Side-chain changes in a minibinder against a Fructobacillus CHY zinc finger protein

The binder covered a patch near the C-terminal end of the target sequence, from a CHY zinc finger protein of Fructobacillus. There a short, largely polar helix led into a loop with exposed leucine and proline side chains.

Target sequence: MSCVTMNKRFFGAKQVAMVGLDIGITGTCAHYHSDVDIAGLRCSRCEEYFACYQCHDALEDHHFVPMAKNSAEPAVLCGRCGQELTYQEYKTGACLNCLAPFNPRCEIHEDRYFC

Starting minibinder, 82 residues: QFYYLRLRPVMEPRLVGGNLLIPIQVTVLPKDGVRVTTAKALVRIDLKDKNRIAKIYFRDKNGNLREVRISWEEVFRRLAQQ

This is the structural model for those sequences.
């Protein structure tokens, strides 16, 4: 039997946490592990960043609750540098602090993360 | 008085999902010329955009997201400057 490991990994100088299954040093997880799968997504109910909605739903007793697109609150965590970003900043395609690109294919599940 | 926008590449461009992403350092000389601002920025080129308009994204000094629209030709011209 192959098991994934729940873990909580901290990023950046401010030590912002990301929760998920088999989280890599850049914020990849058991479900998404390409070199551009580096974004943590904030569940508005948990107020924590998860590596993906599948990680969240496997670990919590509820489904991921999206962040509002027009919120001034941070919604995305960059796994390469730990910068927290709003939805609008995330949608530019890269972290505006370290310039690492985000996976554009996450648009398939955008309505799971943002509203 | 004068102002200008200098674009200096800081990392290799990357093609992600049909968008060319060019990490740059942008230097802005304000209209009055008193202060030179240098910031990290992202050039985003949607390769399907028939109008051939690129967007430059950066955070301003107050931390606010800013977008500047610029032609593809002008972006590459400025990137080729020394």
């Amino acid at each position: 039997m192959s098991c994934v490991t729940m873990n909580k990994r901290f990023f950046g100088a401010k030590q912002v946490a990301m929760v998920g299954l088999d989280i890599g040093i850049t914020g990849t997880c058991a479900h998404y592990h390409s070199d551009v799968d580096i974004a943590g997504l904030r569940c508005s109910r948990c107020e924590e960043y998860f590596a993906c909605y599948q990680c969240h739903d496997a670990l919590e007793d509820h489904h991921f609750v999206p962040m509002a697109k027009n919120s001034a609150e941070p919604a995305v965590l960059c796994g390469r540098c730990g910068q927290e970003l709003t939805y609008q900043e995330y949608k530019t395609g890269a972290c505006l602090n370290c310039l690492a690109p985000f996976n554009p294919r996450c648009e398939i599940h955008e309505d799971r993360y943002f509203c | 008085q004068f102002y200008y926008l200098r674009l200096r590449p800081v990392m290799e461009p990357r093609l992600v999902g049909g968008n060319l992403l060019i990490p740059i350092q942008v230097t802005v000389l304000p209209k009055d010329g008193v202060r030179v601002t240098t910031a990290k920025a992202l050039v985003r080129i949607d390769l399907k955009d028939k109008n051939r308009i690129a967007k430059i994204y950066f955070r301003d000094k107050n931390g606010n997201l800013r977008e500047v629209r610029i032609s593809w030709e002008e972006v590459f011209r400025r990137l080729a400057q020394q």

All structures and binding outcomes described here were computational predictions, and none was measured.

In the starting design, binder Leu42, Arg44, Tyr57 and Leu65 gathered around target Thr92 in the helix, while binder Arg59 paired with target Glu89. Binder Met11, Arg14, Val16, Leu21, Pro23 and Lys40 met the target loop that followed. Each variant was made from, and compared with, the baseline, meaning the best design up to that point.

Arg14His + Pro23Ile underperformed the starting design by a wide margin in silico and was dropped. On neighbouring binder strands, Arg14 had rested against target Pro101 and Pro23 against target Leu99. Histidine has less reach than arginine and isoleucine is bulkier than proline, so either could have spoiled the fit to the loop. The variant could not be placed reliably on the target, which left its contacts unknown.

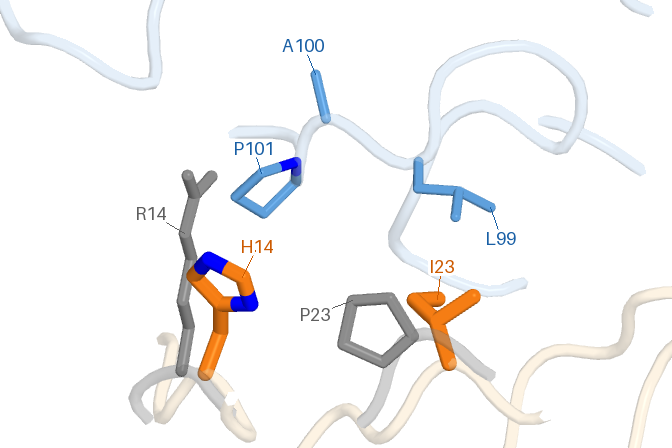
Arg14His + Pro23Ile beside target Leu99, Ala100 and Pro101, with old side chains in gray, new ones in orange and target residues in blue. Throughout, dashed lines are the polar contacts of just the one model drawn; some don't hold up in repeat predictions, and the text doesn't count them.

Val16Glu + Leu21Phe + Leu65Pro gave a large predicted loss, with no dependable model of the complex. All three binder positions lay in strands: Val16 had touched target Pro104, Leu21 target Gly93, and Leu65 target Gln88, Glu89 and Thr92. A charge at a nonpolar contact, a larger ring near the target backbone and a proline that interrupts strand hydrogen bonding were all plausible causes.

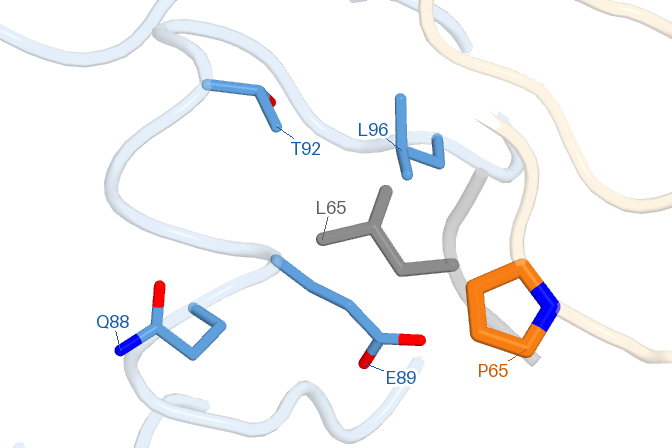
Leu65Pro, laid onto the baseline pose, near target Gln88, Glu89 and Thr92.

Arg14Lys performed about level with the baseline in silico. Lysine kept the contact with target Pro101 and formed a salt bridge to target Asp35. Both side chains carry a positive charge on a long, flexible stem, which may explain why one could stand in for the other. The added salt bridge brought no clear advantage, and the binder kept Arg14.

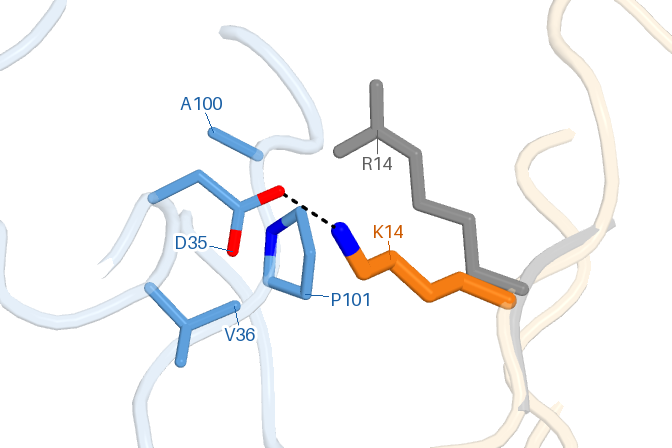
Arg14Lys with target Asp35, Val36, Ala100 and Pro101.

Arg14Tyr + Leu42Pro + Tyr57Phe underperformed heavily in silico, and its position on the target was uncertain. Binder Leu42 had lain against target Thr92 and Ala94, with Tyr57 also meeting that threonine. Proline probably sacrificed packing and disturbed its strand, although the rigid tyrosine replacing Arg14 near target Pro101, or the hydroxyl lost from position 57, could not be excluded.

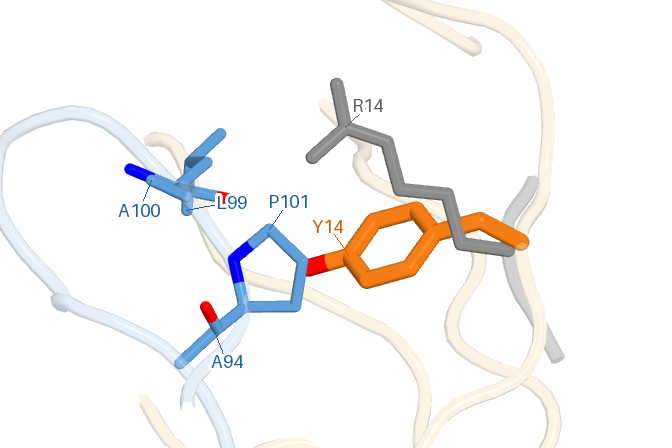
Arg14Tyr, laid onto the baseline pose, near target Ala94, Leu99 and Pro101.

Lys40Gln produced a predicted loss on its own. From a binder loop, Lys40 had donated a hydrogen bond to the backbone of target Asn97. Glutamine can donate one too, but it is shorter and neutral, and no convincing bound arrangement emerged. The reach or charge of lysine therefore seemed to matter, and it was retained.

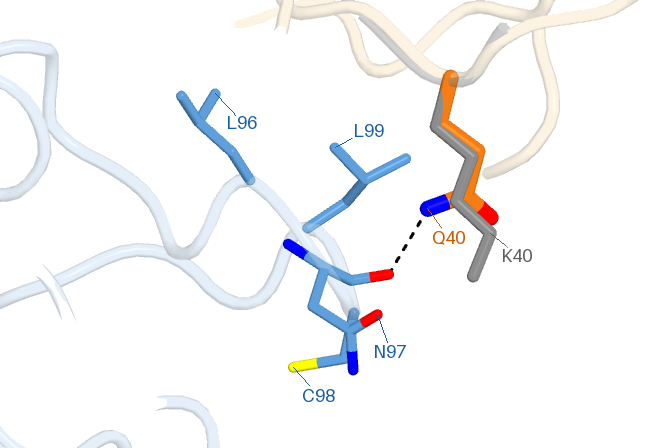
Lys40Gln near target Leu96, Asn97, Cys98 and Leu99.

Leu65Ser underperformed in silico and yielded no trustworthy placement. The binder's leucine had spanned Gln88, Glu89 and Thr92 on the target helix. Even polar residues offer carbon atoms for a hydrophobic side chain to cover, and serine was probably too small and polar to do so. The starting design remained the baseline.

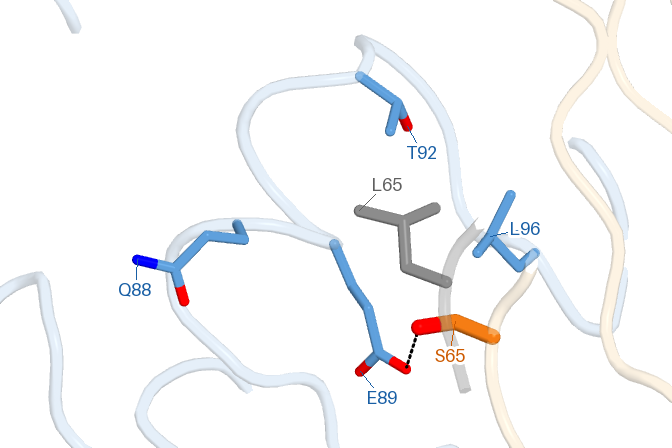
Leu65Ser facing target Gln88, Glu89, Thr92 and Leu96.

Ala39Pro outperformed the baseline in silico and was carried forward. Neither alanine nor proline made a lasting contact with the target, so contacts at this position did not explain the gain. Proline restricts backbone motion, and one possibility is that it steadied the binder loop holding the adjacent Lys40.

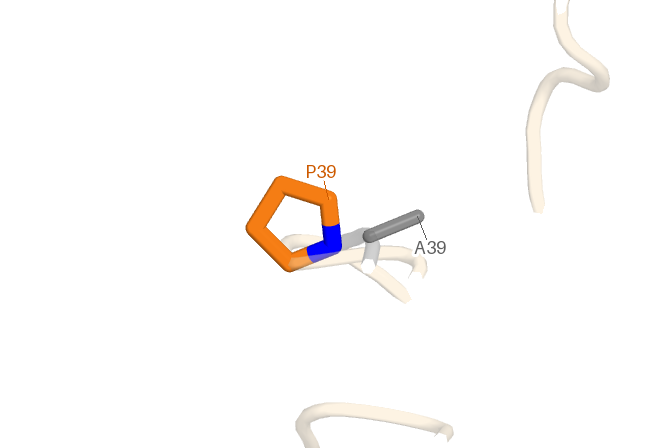
Ala39Pro in the binder, with no target residue close enough to be drawn.

Val10Leu + Arg59His + Leu65Glu brought a large predicted loss against this new baseline, leaving no well-defined complex. Binder Val10, in a loop, had only grazed target Leu99, whereas the strand residue Arg59 had formed a salt bridge with target Glu89 and a hydrogen bond to the backbone of target Glu84. Histidine is shorter and mostly neutral, and glutamate at position 65 would put a negative charge near Glu89. Together they may have turned attraction into repulsion.

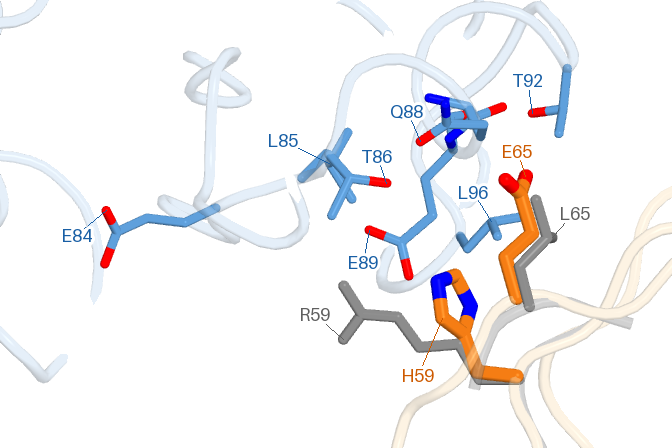
Arg59His + Leu65Glu, laid onto the baseline pose, near target Glu84, Gln88, Glu89 and Thr92.

Met11Leu + Arg44Trp + Arg59Asn fell far short of the baseline in silico. Binder Met11 had leaned on target Leu99 from a loop, and Arg44, on a strand, had covered target Thr92 while hydrogen bonding to the backbone of Lys91 and Thr92. The new contacts could not be established. Tryptophan would be unlikely to reproduce those bonds, and asparagine could not supply the salt bridge to target Glu89.

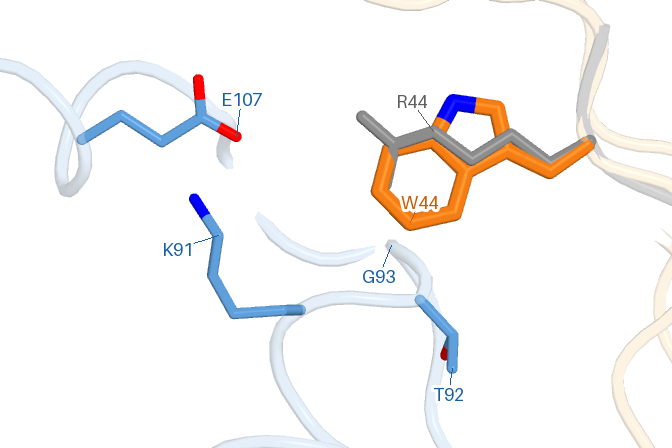
Arg44Trp, laid onto the baseline pose, near target Lys91, Thr92, Gly93 and Glu107.

For Met11Arg + Arg59Val, the predicted loss was large, and the baseline stood. The pair put a charge where methionine had met the hydrophobic target Leu99 and removed one opposite the acidic target Glu89. Either mismatch could have been why the variant found no reliable fit.

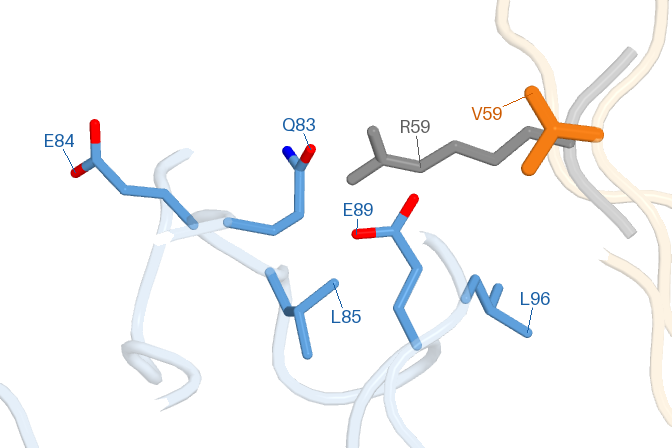
Arg59Val, laid onto the baseline pose, near target Glu84, Glu89 and Leu96.

Val10Ile + Tyr57Phe + Arg59Lys gave a predicted gain, and all three mutations entered the baseline. With one more carbon, binder Ile10 settled against target Leu99, which valine had only brushed. Phe57 still covered target Thr92, so that contact did not require the hydroxyl. Lys59 gave up the backbone bond to target Glu84 but kept the Glu89 salt bridge and lay against target Leu96. Elsewhere, binder Leu21 picked up a contact with target Pro101. Fuller nonpolar packing with the charge pair preserved was a reasonable explanation, though no single mutation could be credited.

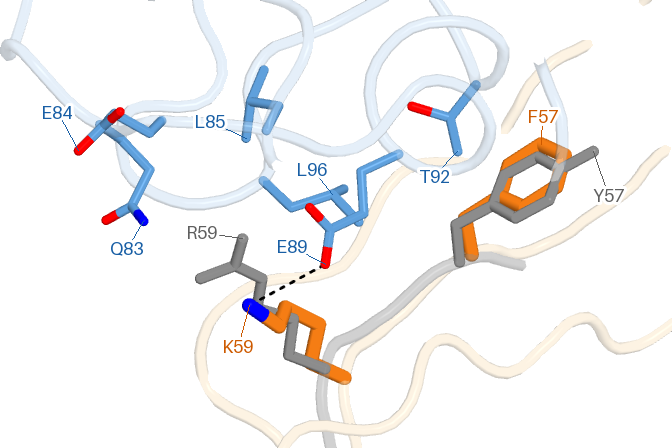
Tyr57Phe + Arg59Lys with target Glu84, Glu89, Thr92 and Leu96.

Leu65Pro + Glu67Ala strongly underperformed in silico, without a credible bound model. The two positions shared a binder strand, but only Leu65 had consistently touched the target, at Gln88, Glu89 and Thr92. Given the earlier result with serine, losing this leucine was the likelier cause, perhaps compounded by proline distorting the strand.

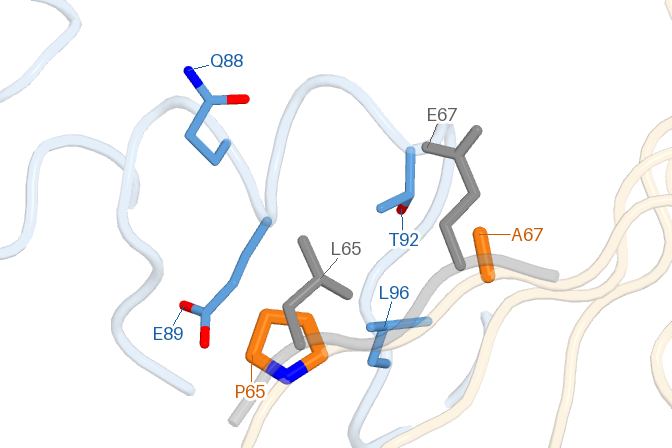
Leu65Pro + Glu67Ala with target Gln88, Glu89, Thr92 and Leu96.

Val16Phe + Phe57Tyr + Leu65Ala led to a large predicted loss and was set aside with its contacts unresolved. Binder Val16 had by now nestled against target Pro101 and Pro104, where phenylalanine may have been too bulky. Alanine at position 65 would cover much less of the target helix. Tyrosine merely restored the starting residue beside target Thr92, though its share of the loss was unknown.

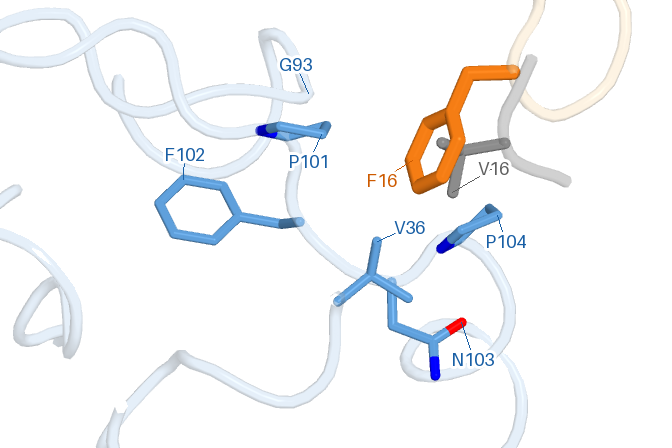
Val16Phe near target Val36, Pro101, Phe102 and Pro104.

Lys59Gln underperformed the baseline in silico, so lysine stayed. The binder's glutamine still touched target Leu96 and still reached target Glu89, but through a hydrogen bond in place of the salt bridge. Because the partners were unchanged, this single mutation pointed to the positive charge as the valuable feature of position 59.

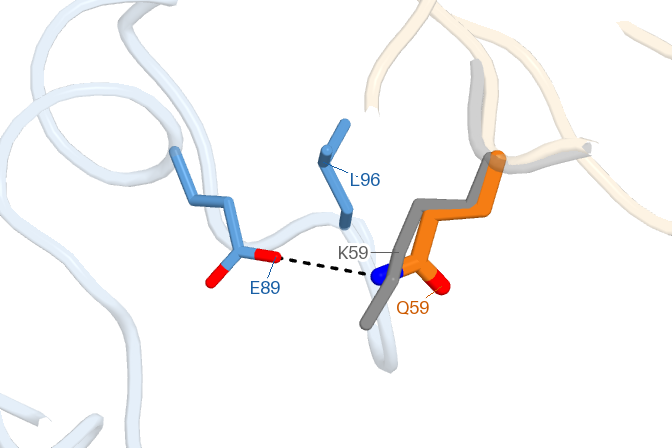
Lys59Gln with target Glu89 and Leu96.

Met11Leu + Arg35Glu + Lys59Arg left predicted performance essentially unchanged and was not adopted. Binder Leu11 only skimmed target Cys98 and Leu99, where methionine had made fuller contact with Leu99. Position 35, on a strand, had no persistent target partner with either charge. Arg59 kept the salt bridge to target Glu89 but lost the Leu96 contact. The result was consistent with either basic residue serving there, although opposing effects could have cancelled.

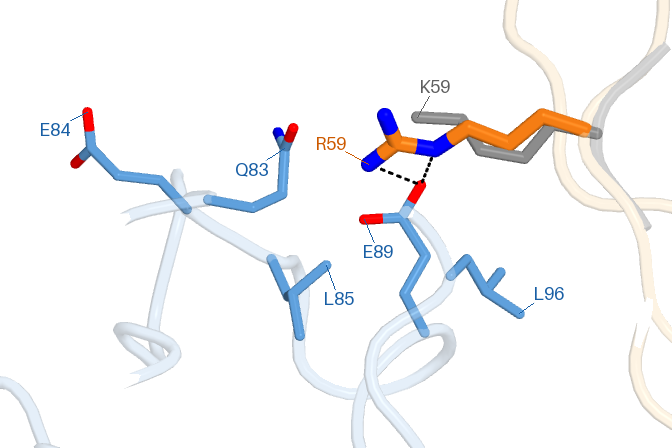
Lys59Arg with target Glu84, Glu89 and Leu96.

Pro30Leu + Arg44Lys outperformed the baseline in silico, and both mutations were kept. Binder Lys44 stayed against target Thr92 and bonded to the backbone of Lys91, but lost the backbone bond to Thr92. Position 30 had no regular target contact before or after, though leucine may suit its strand better than proline. Binder Lys40 left target Leu99 and exchanged its backbone bond at target Asn97 for another hydrogen bond to that residue, while Lys59 shifted its packing from target Leu96 to Glu89. These rearrangements did not clearly explain the gain or show which mutation supplied it.

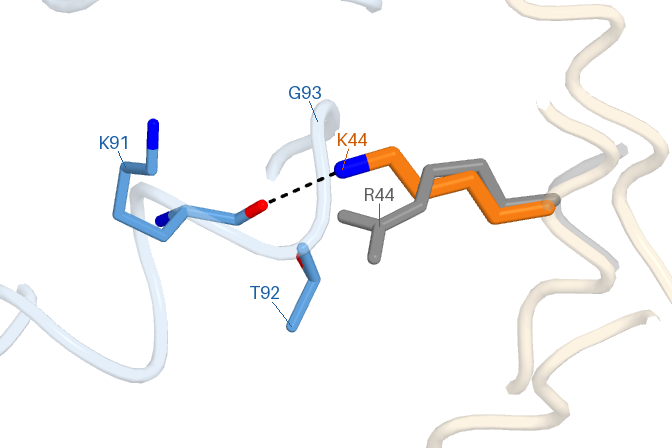
Arg44Lys with target Lys91, Thr92 and Gly93.

The best design overall thus carried Val10Ile + Pro30Leu + Ala39Pro + Arg44Lys + Tyr57Phe + Arg59Lys. It far outperformed the starting design in silico, and its interface was predicted with confidence.

Final sequence: QFYYLRLRPIMEPRLVGGNLLIPIQVTVLLKDGVRVTTPKALVKIDLKDKNRIAKIFFKDKNGNLREVRISWEEVFRRLAQQ

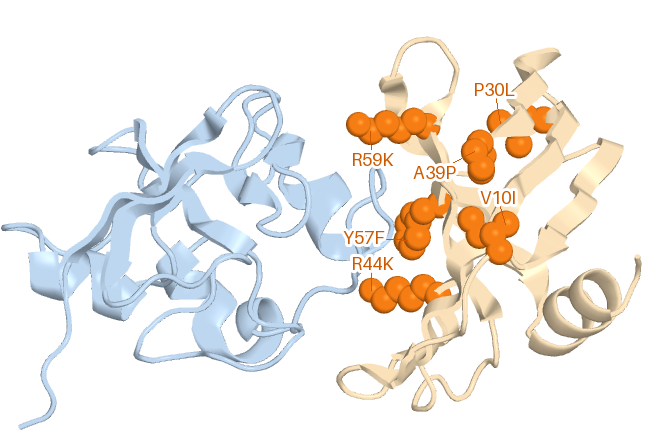
The whole final complex, with the target in pale blue, the binder in pale orange and side chains that differ from the start as orange spheres.

At the target helix, the predictions favored nonpolar cover around Thr92, supplied by binder Leu42, an aromatic ring at position 57 and Leu65, together with lysine or arginine at position 59 opposite target Glu89. They also favored long, basic hydrogen-bond donors at binder positions 44 and 40, reaching the target's Lys91 backbone and Asn97, respectively. Along the target loop, the preferred design set binder Ile10, Met11 and Pro23 against Leu99, Val16 against Pro101 and Pro104, and Leu21 against Pro101. Either arginine or lysine at binder position 14 could lie on target Pro101 and pair with target Asp35.

Single mutations argued most directly against replacing binder Lys40 or Lys59 with a neutral amide, or Leu65 with a small polar residue. Combined mutations suggested, less certainly, avoiding new prolines in the contacting strands, bulky rings in place of aliphatic or flexible side chains, and charges at nonpolar contacts. Outside the direct contacts, the predictions favored proline at binder loop position 39.